Researcher: The target is a bacterial DUF6883 domain-containing protein: MKLPGRDRAFVPERKLTAYLLSLSHPVGRAKARFFHRFGFDASNTDLLRDELLALALARHADVARTEHTAYGTKYVVDGSLSTPSGDEVVVRTVWMIEKSEPDARRFVTAYPA

The starting antibody Fv, numbered sequentially along each chain, is: VH: QVQLVQSGAEVKKPGSSVKVSCKASGGTIRKLVISWVRQAPGQGLEWMGWINPKHGTTNYAQKFQGRVIITADESSNTAYMELNSLKSEDTAVYYCAKGVKIKSKHAVIINPGALDIWGQGTMVTVSS VL: DIVLTQTPLSLPVSLGDQASISCRSSQSVLDDYGDNMLHWYLQKPGQSPKLLIYKASNRYSGVPDRFSGSGSGTDFTLKISRVEAEDLGVYFCSQALLNRPTTFGAGTKLELK

Predicted complex (target, then binder):
């Protein structure tokens, strides 16, 4: 099973700059250290966004878990990223289909699998 | 197996620029990390920088920052190193080399920064 | 930048001797995954460098087992158990920690007495 409507996947820029790549974020800084180690940072956020979108579209990226909430459905998708350092790393990504925005697949977070 | 073939020797005047090419065969340059390393006559090895062509990201040694430009052209499967404002101390053999990639049993590809395939070298002589 | 100091700078040997070359780094080259990002190369006269050992102790494909690497953190050693004529040349250590400029030692010339 793939992420439903994955061609409509969307990564908010602020999720990358203020959370996933922020070394000062109290919750996200461990994730930020991981991505920085492999060459993603605030100066190249387009690279991480494009890799996350490509992960959602990948032939081998199956939904590992589905979680239904009052506000919508979360989908967990594992896949690999090609990094600026020349590595390939496996990450777990979380996507949300909100009841209020049923046409969007909003990126929530990513971390090492 | 990947091979790297470099452009021929060059003689340059101080203040000019040189652009050395590094053509890959037996593989696509998009999948490689290409480093440039130089060696002055009778001297050791000096790393200049690298490029990851897939992302266009580069990293330069501080000594060369502002003088070196490393690029890649996927259509010709070729990497380039351009060194500007040449001085006599830039006389050296210039090598391109690819980083080794280590496959793990869990489909993770690691680049430890070791250089396993080297070009033949390009002699650049800077003299008046 | 991380400075690598090789000793000796010149190592005269007879064929069949054991040879030992030291590389000391100004900072630890141990990465966050527990790997020592220290590599060894041989450059024979008139040739490009060739990779011998990667990550301190791993022989690259085709390298004879008379070559061995050891060490951790800041102190590393390359050993040749029985020197052959094809082993003559200059040996370089190199560190390639991610997100750090790569550096090389000054080299150790292995030569006949």
């Amino acid at each position: 099973m793939k992420l439903p409507g994955r061609d409509r996947a969307f990564v908010p820029e602020r999720k990358l700059t203020a959370y996933l790549l922020s070394l000062s974020h109290p919750v996200g800084r461990a994730k930020a250290r991981f991505f920085h180690r492999f060459g993603f940072d605030a100066s190249n956020t387009d690279l991480l966004r494009d890799e996350l979108l490509a992960l959602a579209l990948a032939r081998h990226a199956d939904v590992a878990r589905t979680e239904h909430t009052a506000y919508g459905t979360k989908y967990v998708v594992d896949g690999s990223l090609s990094t600026p350092s020349g590595d390939e790393v496996v990450v777990r990504t979380v996507w949300m289909i909100e009841k209020s925005e049923p046409d969007a697949r909003r990126f929530v977070t990513a971390y090492p699998a | 197996q990947v091979q790297l073939v470099q452009s021929g020797a060059e003689v340059k005047k101080p203040g000019s620029s040189v652009k050395v090419s590094c053509k890959a065969s037996g593989g696509t340059i998009r999948k490689l990390v290409i480093s440039w390393v130089r060696q002055a006559p009778g001297q050791g090895l000096e790393w200049m920088g690298w490029i990851n062509p897939k992302h266009g990201t580069t990293n330069y040694a501080q000594k060369f920052q502002g003088r070196v430009i490393i690029t890649a052209d996927e259509s010709s499967n070729t990497a380039y190193m351009e060194l500007n404002s040449l001085k006599s101390e830039d006389t050296a053999v210039y090598y391109c080399a690819k980083g080794v990639k280590i496959k793990s049993k869990h489909a993770v590809i690691i680049n430890p920064g070791a250089l396993d395939i080297w070009g033949q070298g390009t002699m650049v002589t800077v003299s008046s | 930048d991380i400075v690598l100091t090789q000793t000796p700078l010149s190592l005269p040997v007879s064929l069949g001797d054991q040879a030992s070359i030291s590389c000391r780094s100004s900072q630890s080259v141990l990465d966050d995954y527990g790997d020592n990002m220290l590599h060894w190369y041989l450059q024979k006269p008139g040739q490009s460098p060739k990779l011998l050992i990667y990550k301190a102790s791993n022989r690259y494909s085709g390298v004879p087992d008379r070559f061995s690497g050891s060490g951790s953190g800041t102190d590393f050693t390359l050993k040749i158990s029985r020197v052959e004529a094809e082993d003559l040349g200059v040996y370089f250590c190199s560190q390639a920690l991610l997100n750090r400029p790569t550096t090389f030692g000054a080299g150790t010339k292995l030569e006949l007495k």

Modeller: All structures and binding outcomes here are computed, not measured.

Researcher: What does heavy-chain V108E + N111E + light-chain D32E + L98P do?

Modeller: It is predicted to be harmful, leaving no reliable pose. In the parent, heavy-chain N111 hydrogen-bonds to target S85 and D87, while light-chain D32 and L98 meet target R37. New glutamates near the target's acidic D87 and E88 may be repelled, but no substitution is isolated.

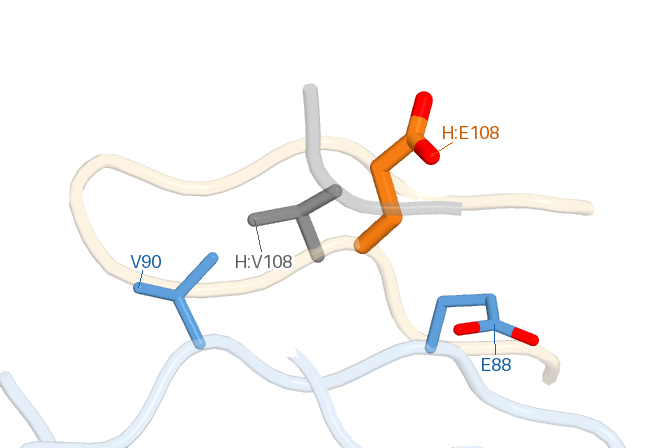
Heavy-chain V108E near target E88 and V90, with the old side chain gray, the new one orange and target residues blue. Throughout, dashed lines are the polar contacts of just the one model drawn; the text follows the consensus of the predictions, so the two can differ.

Researcher: And heavy-chain N52Y + I110T + P112T + light-chain L98S?

Modeller: The predicted effect is positive, so this becomes the parent. In CDR-H2, Y52 trades hydrogen bonds to the target's T83 and P84 backbone for packing against G86, where the lack of a side chain may leave room for a ring. In CDR-H3, T110 hydrogen-bonds to target G86 and D87, whereas isoleucine only grazed D87. Position 112 still makes no stable contact, and light-chain 98 loses its packing. Credit belongs to the set.

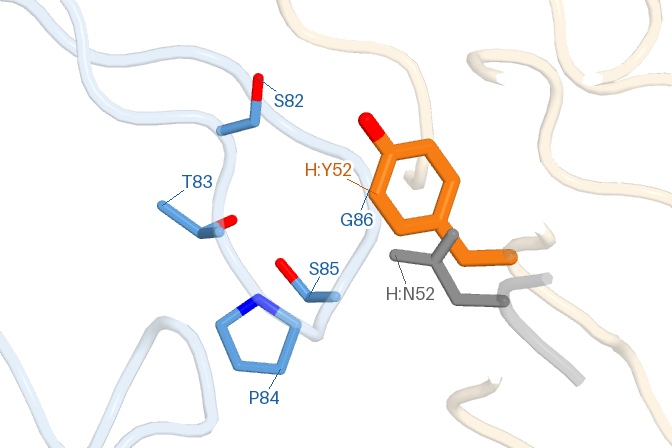
Heavy-chain N52Y beside target residues S82 to G86.

Researcher: What about heavy-chain T57L + light-chain Y33H?

Modeller: That is predicted to be very harmful, and the placement becomes uncertain. Heavy-chain T57 rests against target P84 and hydrogen-bonds to its backbone, which leucine's side chain cannot do. Light-chain Y33 lies against target R37. Either loss could matter.

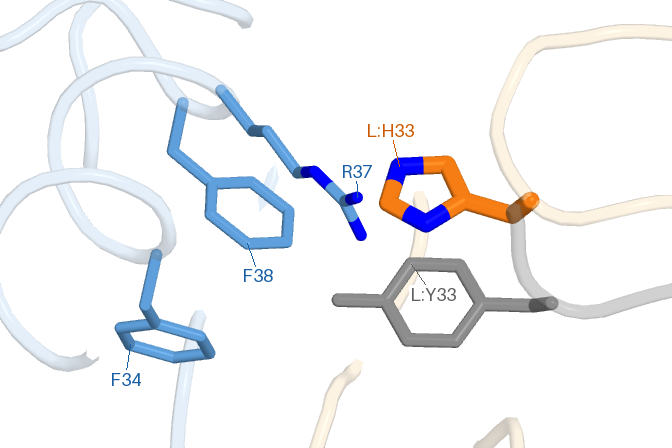
Light-chain Y33H near target F34, R37 and F38.

Researcher: How does light-chain D32N + N99D fare?

Modeller: Its predicted effect is negative. Neutral N32 loses the salt bridge to target R37, and D99 loses a glancing contact with it. Moving the charge from CDR-L1 to CDR-L3 apparently does not replace that pairing.

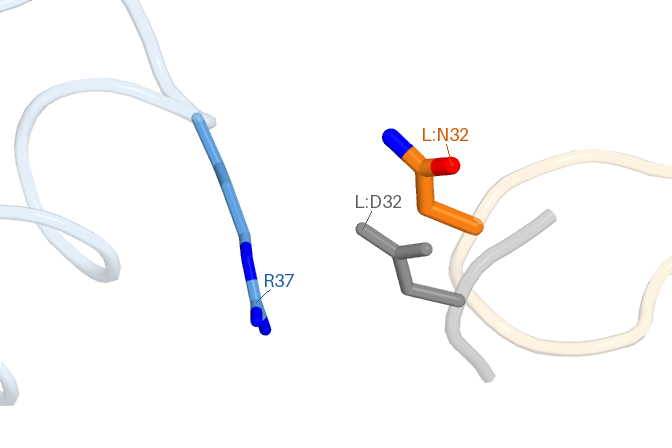
Light-chain D32N beside target R37.

Researcher: Take heavy-chain Y52R + H55T + A107P + light-chain D32E.

Modeller: These are predicted to be harmful, with no dependable pose. Heavy-chain H55 nestles against target L47, E51, T83 and P84, hydrogen-bonding to E51 and the S82 backbone. Threonine may be too short for that, though the other substitutions cloud the cause.

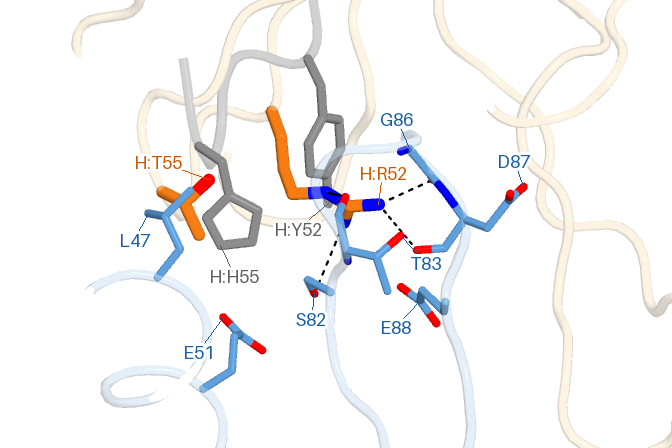
Heavy-chain Y52R + H55T near target L47, E51, S82, T83 and G86 to E88.

Researcher: What happens with heavy-chain V33S alone?

Modeller: The predicted effect is negative, and the pose is unresolved. This CDR-H1 valine only brushes target S85 and G86, so contacts explain little. It may support the neighboring binder loops.

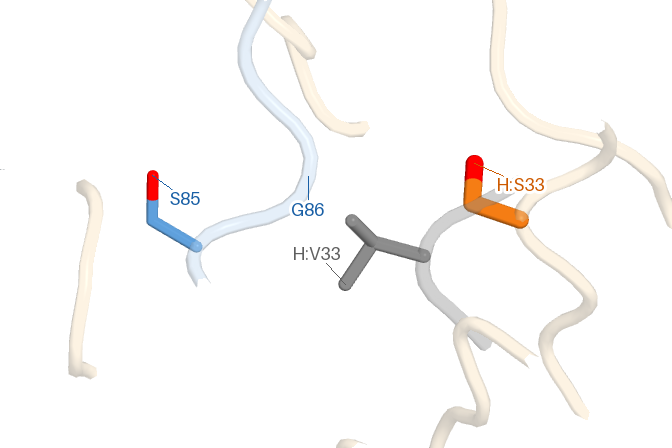
Heavy-chain V33S near target S85 and G86.

Researcher: And heavy-chain K54E + N111K?

Modeller: The pair is predicted to be strongly harmful, without a trustworthy pose. Heavy-chain K54 forms a salt bridge with target E51 and a hydrogen bond with S82, so glutamate would bring like charges together. Replacing N111, which bonds to the target's S85 backbone, may contribute too.

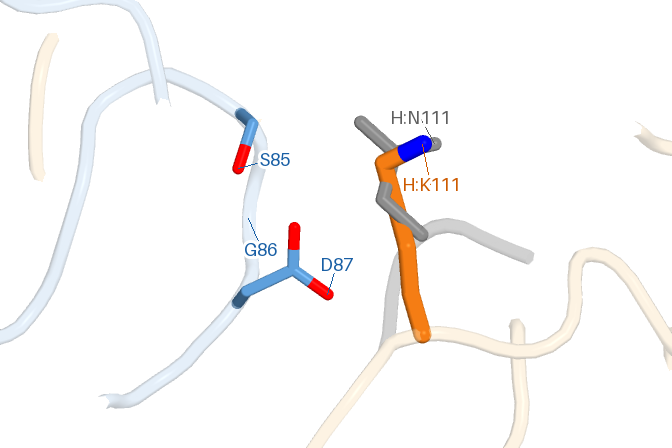
Heavy-chain N111K beside target S85, G86 and D87.

Researcher: What of heavy-chain K54H + V108P + I109V + N111E?

Modeller: The predicted effect is strongly negative, and no clear pose emerges. Mostly neutral histidine is probably a poor partner for target E51. Heavy-chain V108 shares a backbone hydrogen bond with target E88, which proline could disturb, and I109 leans on target D87. The causes cannot be separated.

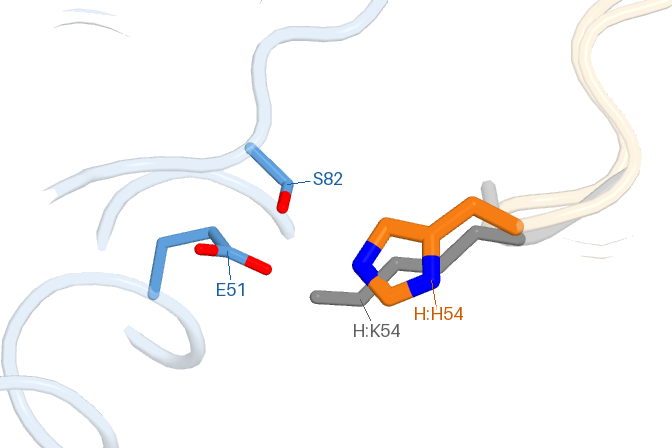
Heavy-chain K54H, laid onto the parent's pose, near target E51 and S82.

Researcher: Consider heavy-chain K31N + V33Q + K54E + I109H.

Modeller: This step is predicted to be very harmful, leaving the placement unsettled. It removes the lysines that pair with target acids, heavy-chain K31 with E88 and K54 with E51. That plausibly outweighs the other changes.

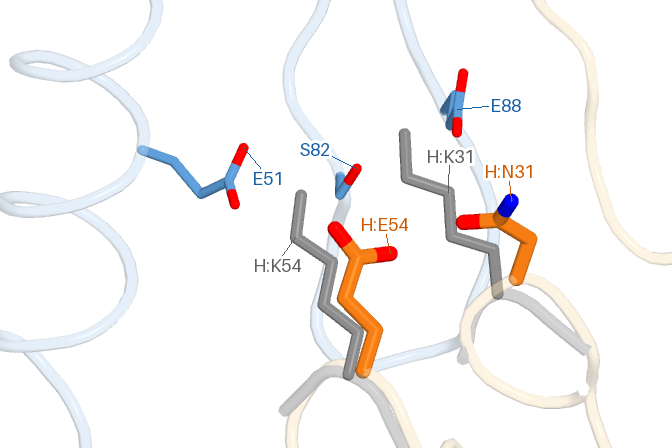
Heavy-chain K54E + K31N, laid onto the parent's pose, near target E51, S82 and E88.

Researcher: How about heavy-chain Y52Q + T57V + N111V + light-chain D32W?

Modeller: The predicted effect is negative, with the pose in doubt. Valine mimics heavy-chain T57's shape but lacks a hydroxyl for target P84. The ring against target G86 and the acid facing R37 also go, so blame is unclear.

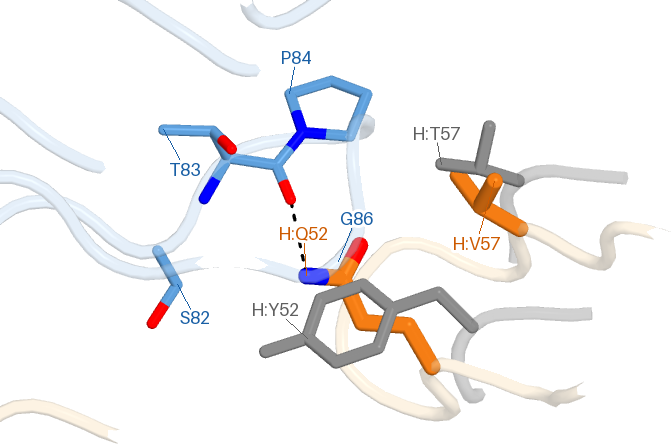
Heavy-chain Y52Q + T57V near target S82, T83, P84 and G86.

Researcher: And heavy-chain Y52W + T57I + V108Y + light-chain Y33T?

Modeller: They are predicted to be highly harmful, giving no convincing pose. Larger heavy-chain residues could crowd target G86, P84 and E88, while light-chain threonine offers target R37 less surface than tyrosine. The threonine hydroxyl near P84 is lost again.

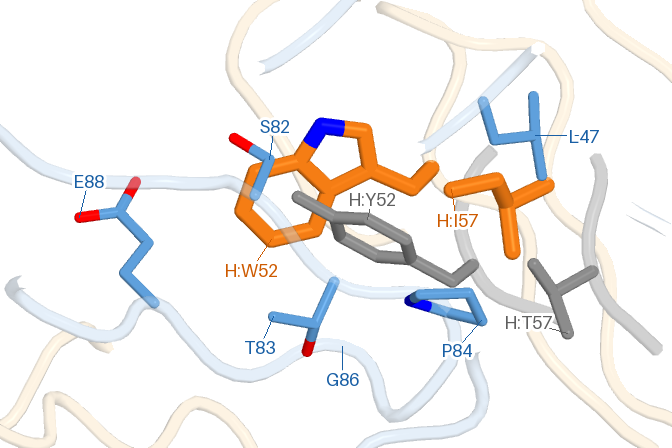
Heavy-chain Y52W + T57I near target L47, S82 to P84, G86 and E88.

Researcher: What does heavy-chain V108G + N111R do?

Modeller: It is predicted to be helpful and is carried forward. R111 keeps asparagine's hydrogen bonds to target S85 and D87 and adds packing against G86. G108 gives up the backbone bond to target E88, but heavy-chain A107 gains one to V90, Y52 bonds to E88, and T110 settles against D87. Glycine may let CDR-H3 fit the target strand better. Positive charge at 111 is not a sufficient explanation, since lysine there was part of a harmful step.

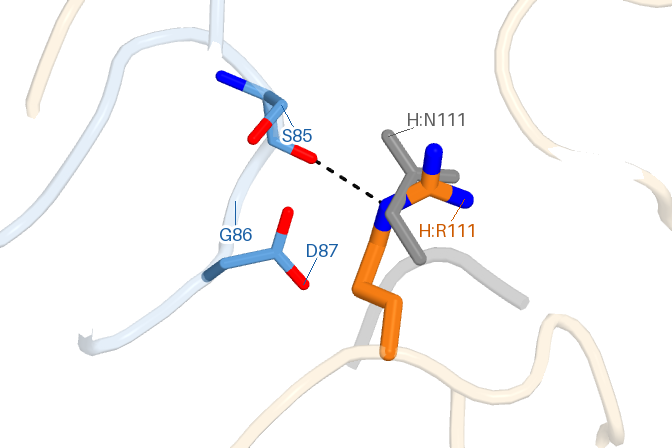
Heavy-chain N111R beside target S85, G86 and D87.

Researcher: And light-chain D31A?

Modeller: The predicted effect is positive, making this the parent. Neither residue contacts the target consistently, so the benefit seems indirect. Heavy-chain G108 takes over the backbone bond to target V90 from A107, and I109 now sits against target F38 and V89. Hydrogen bonds from heavy-chain Y52 to target E88 and from K101 to G86 disappear. The contacts do not show why CDR-H3 shifts.

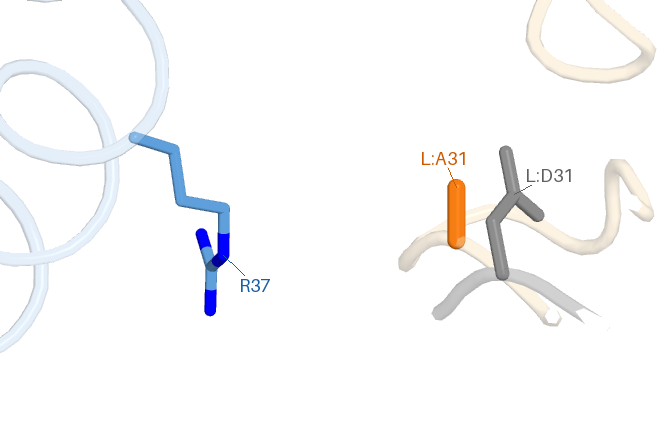
Light-chain D31A near target R37.

Researcher: What about heavy-chain Y52K + H55F + I109V + R111L?

Modeller: That is predicted to be severely harmful, with no credible pose. Phenylalanine cannot make heavy-chain H55's hydrogen bonds to target E51 and S82. The other substitutions alter packing against target G86, V89 and F38, which both I109 and R111 touch in the parent.

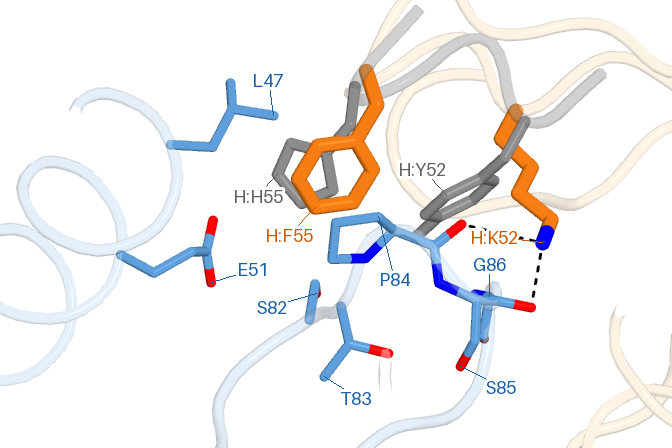
Heavy-chain H55F + Y52K near target L47, E51 and S82 to G86.

Researcher: Which design is best overall?

Modeller: The one carrying heavy-chain N52Y + V108G + I110T + N111R + P112T + light-chain D31A + L98S. It is predicted to be far better than the start, with moderate confidence in its interface: VH: QVQLVQSGAEVKKPGSSVKVSCKASGGTIRKLVISWVRQAPGQGLEWMGWIYPKHGTTNYAQKFQGRVIITADESSNTAYMELNSLKSEDTAVYYCAKGVKIKSKHAGITRTGALDIWGQGTMVTVSS VL: DIVLTQTPLSLPVSLGDQASISCRSSQSVLADYGDNMLHWYLQKPGQSPKLLIYKASNRYSGVPDRFSGSGSGTDFTLKISRVEAEDLGVYFCSQALSNRPTTFGAGTKLELK

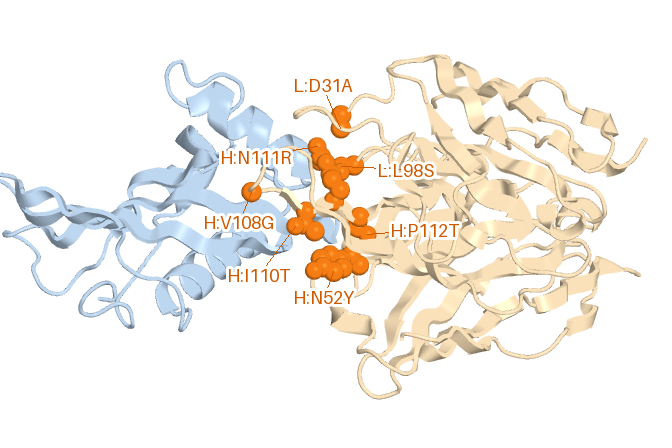
The final complex, with the target pale blue, the binder pale orange and side chains that differ from the start as orange spheres.

Researcher: What does this target want from a binder?

Modeller: The predictions favor polar anchors in heavy-chain CDR-H2: lysine at 54 for target E51, histidine at 55 for E51 and S82, and threonine at 57 for P84, with tyrosine at 52 against G86. They favor a CDR-H3 whose backbone bonds along target D87, E88 and V90, with glycine at 108, isoleucine and arginine at 109 and 111 against F38, and lysine at 101 pairing with E88. On the light chain, they favor aspartate at 32 for target R37, tyrosine at 33 against F34, and alanine over aspartate at 31.

They disfavor acids facing the target's acids, nonpolar replacements for the CDR-H2 anchors, and serine at heavy-chain 33. Only heavy-chain V33S and light-chain D31A are isolated, so the other preferences are inferences from combined substitutions and modelled contacts.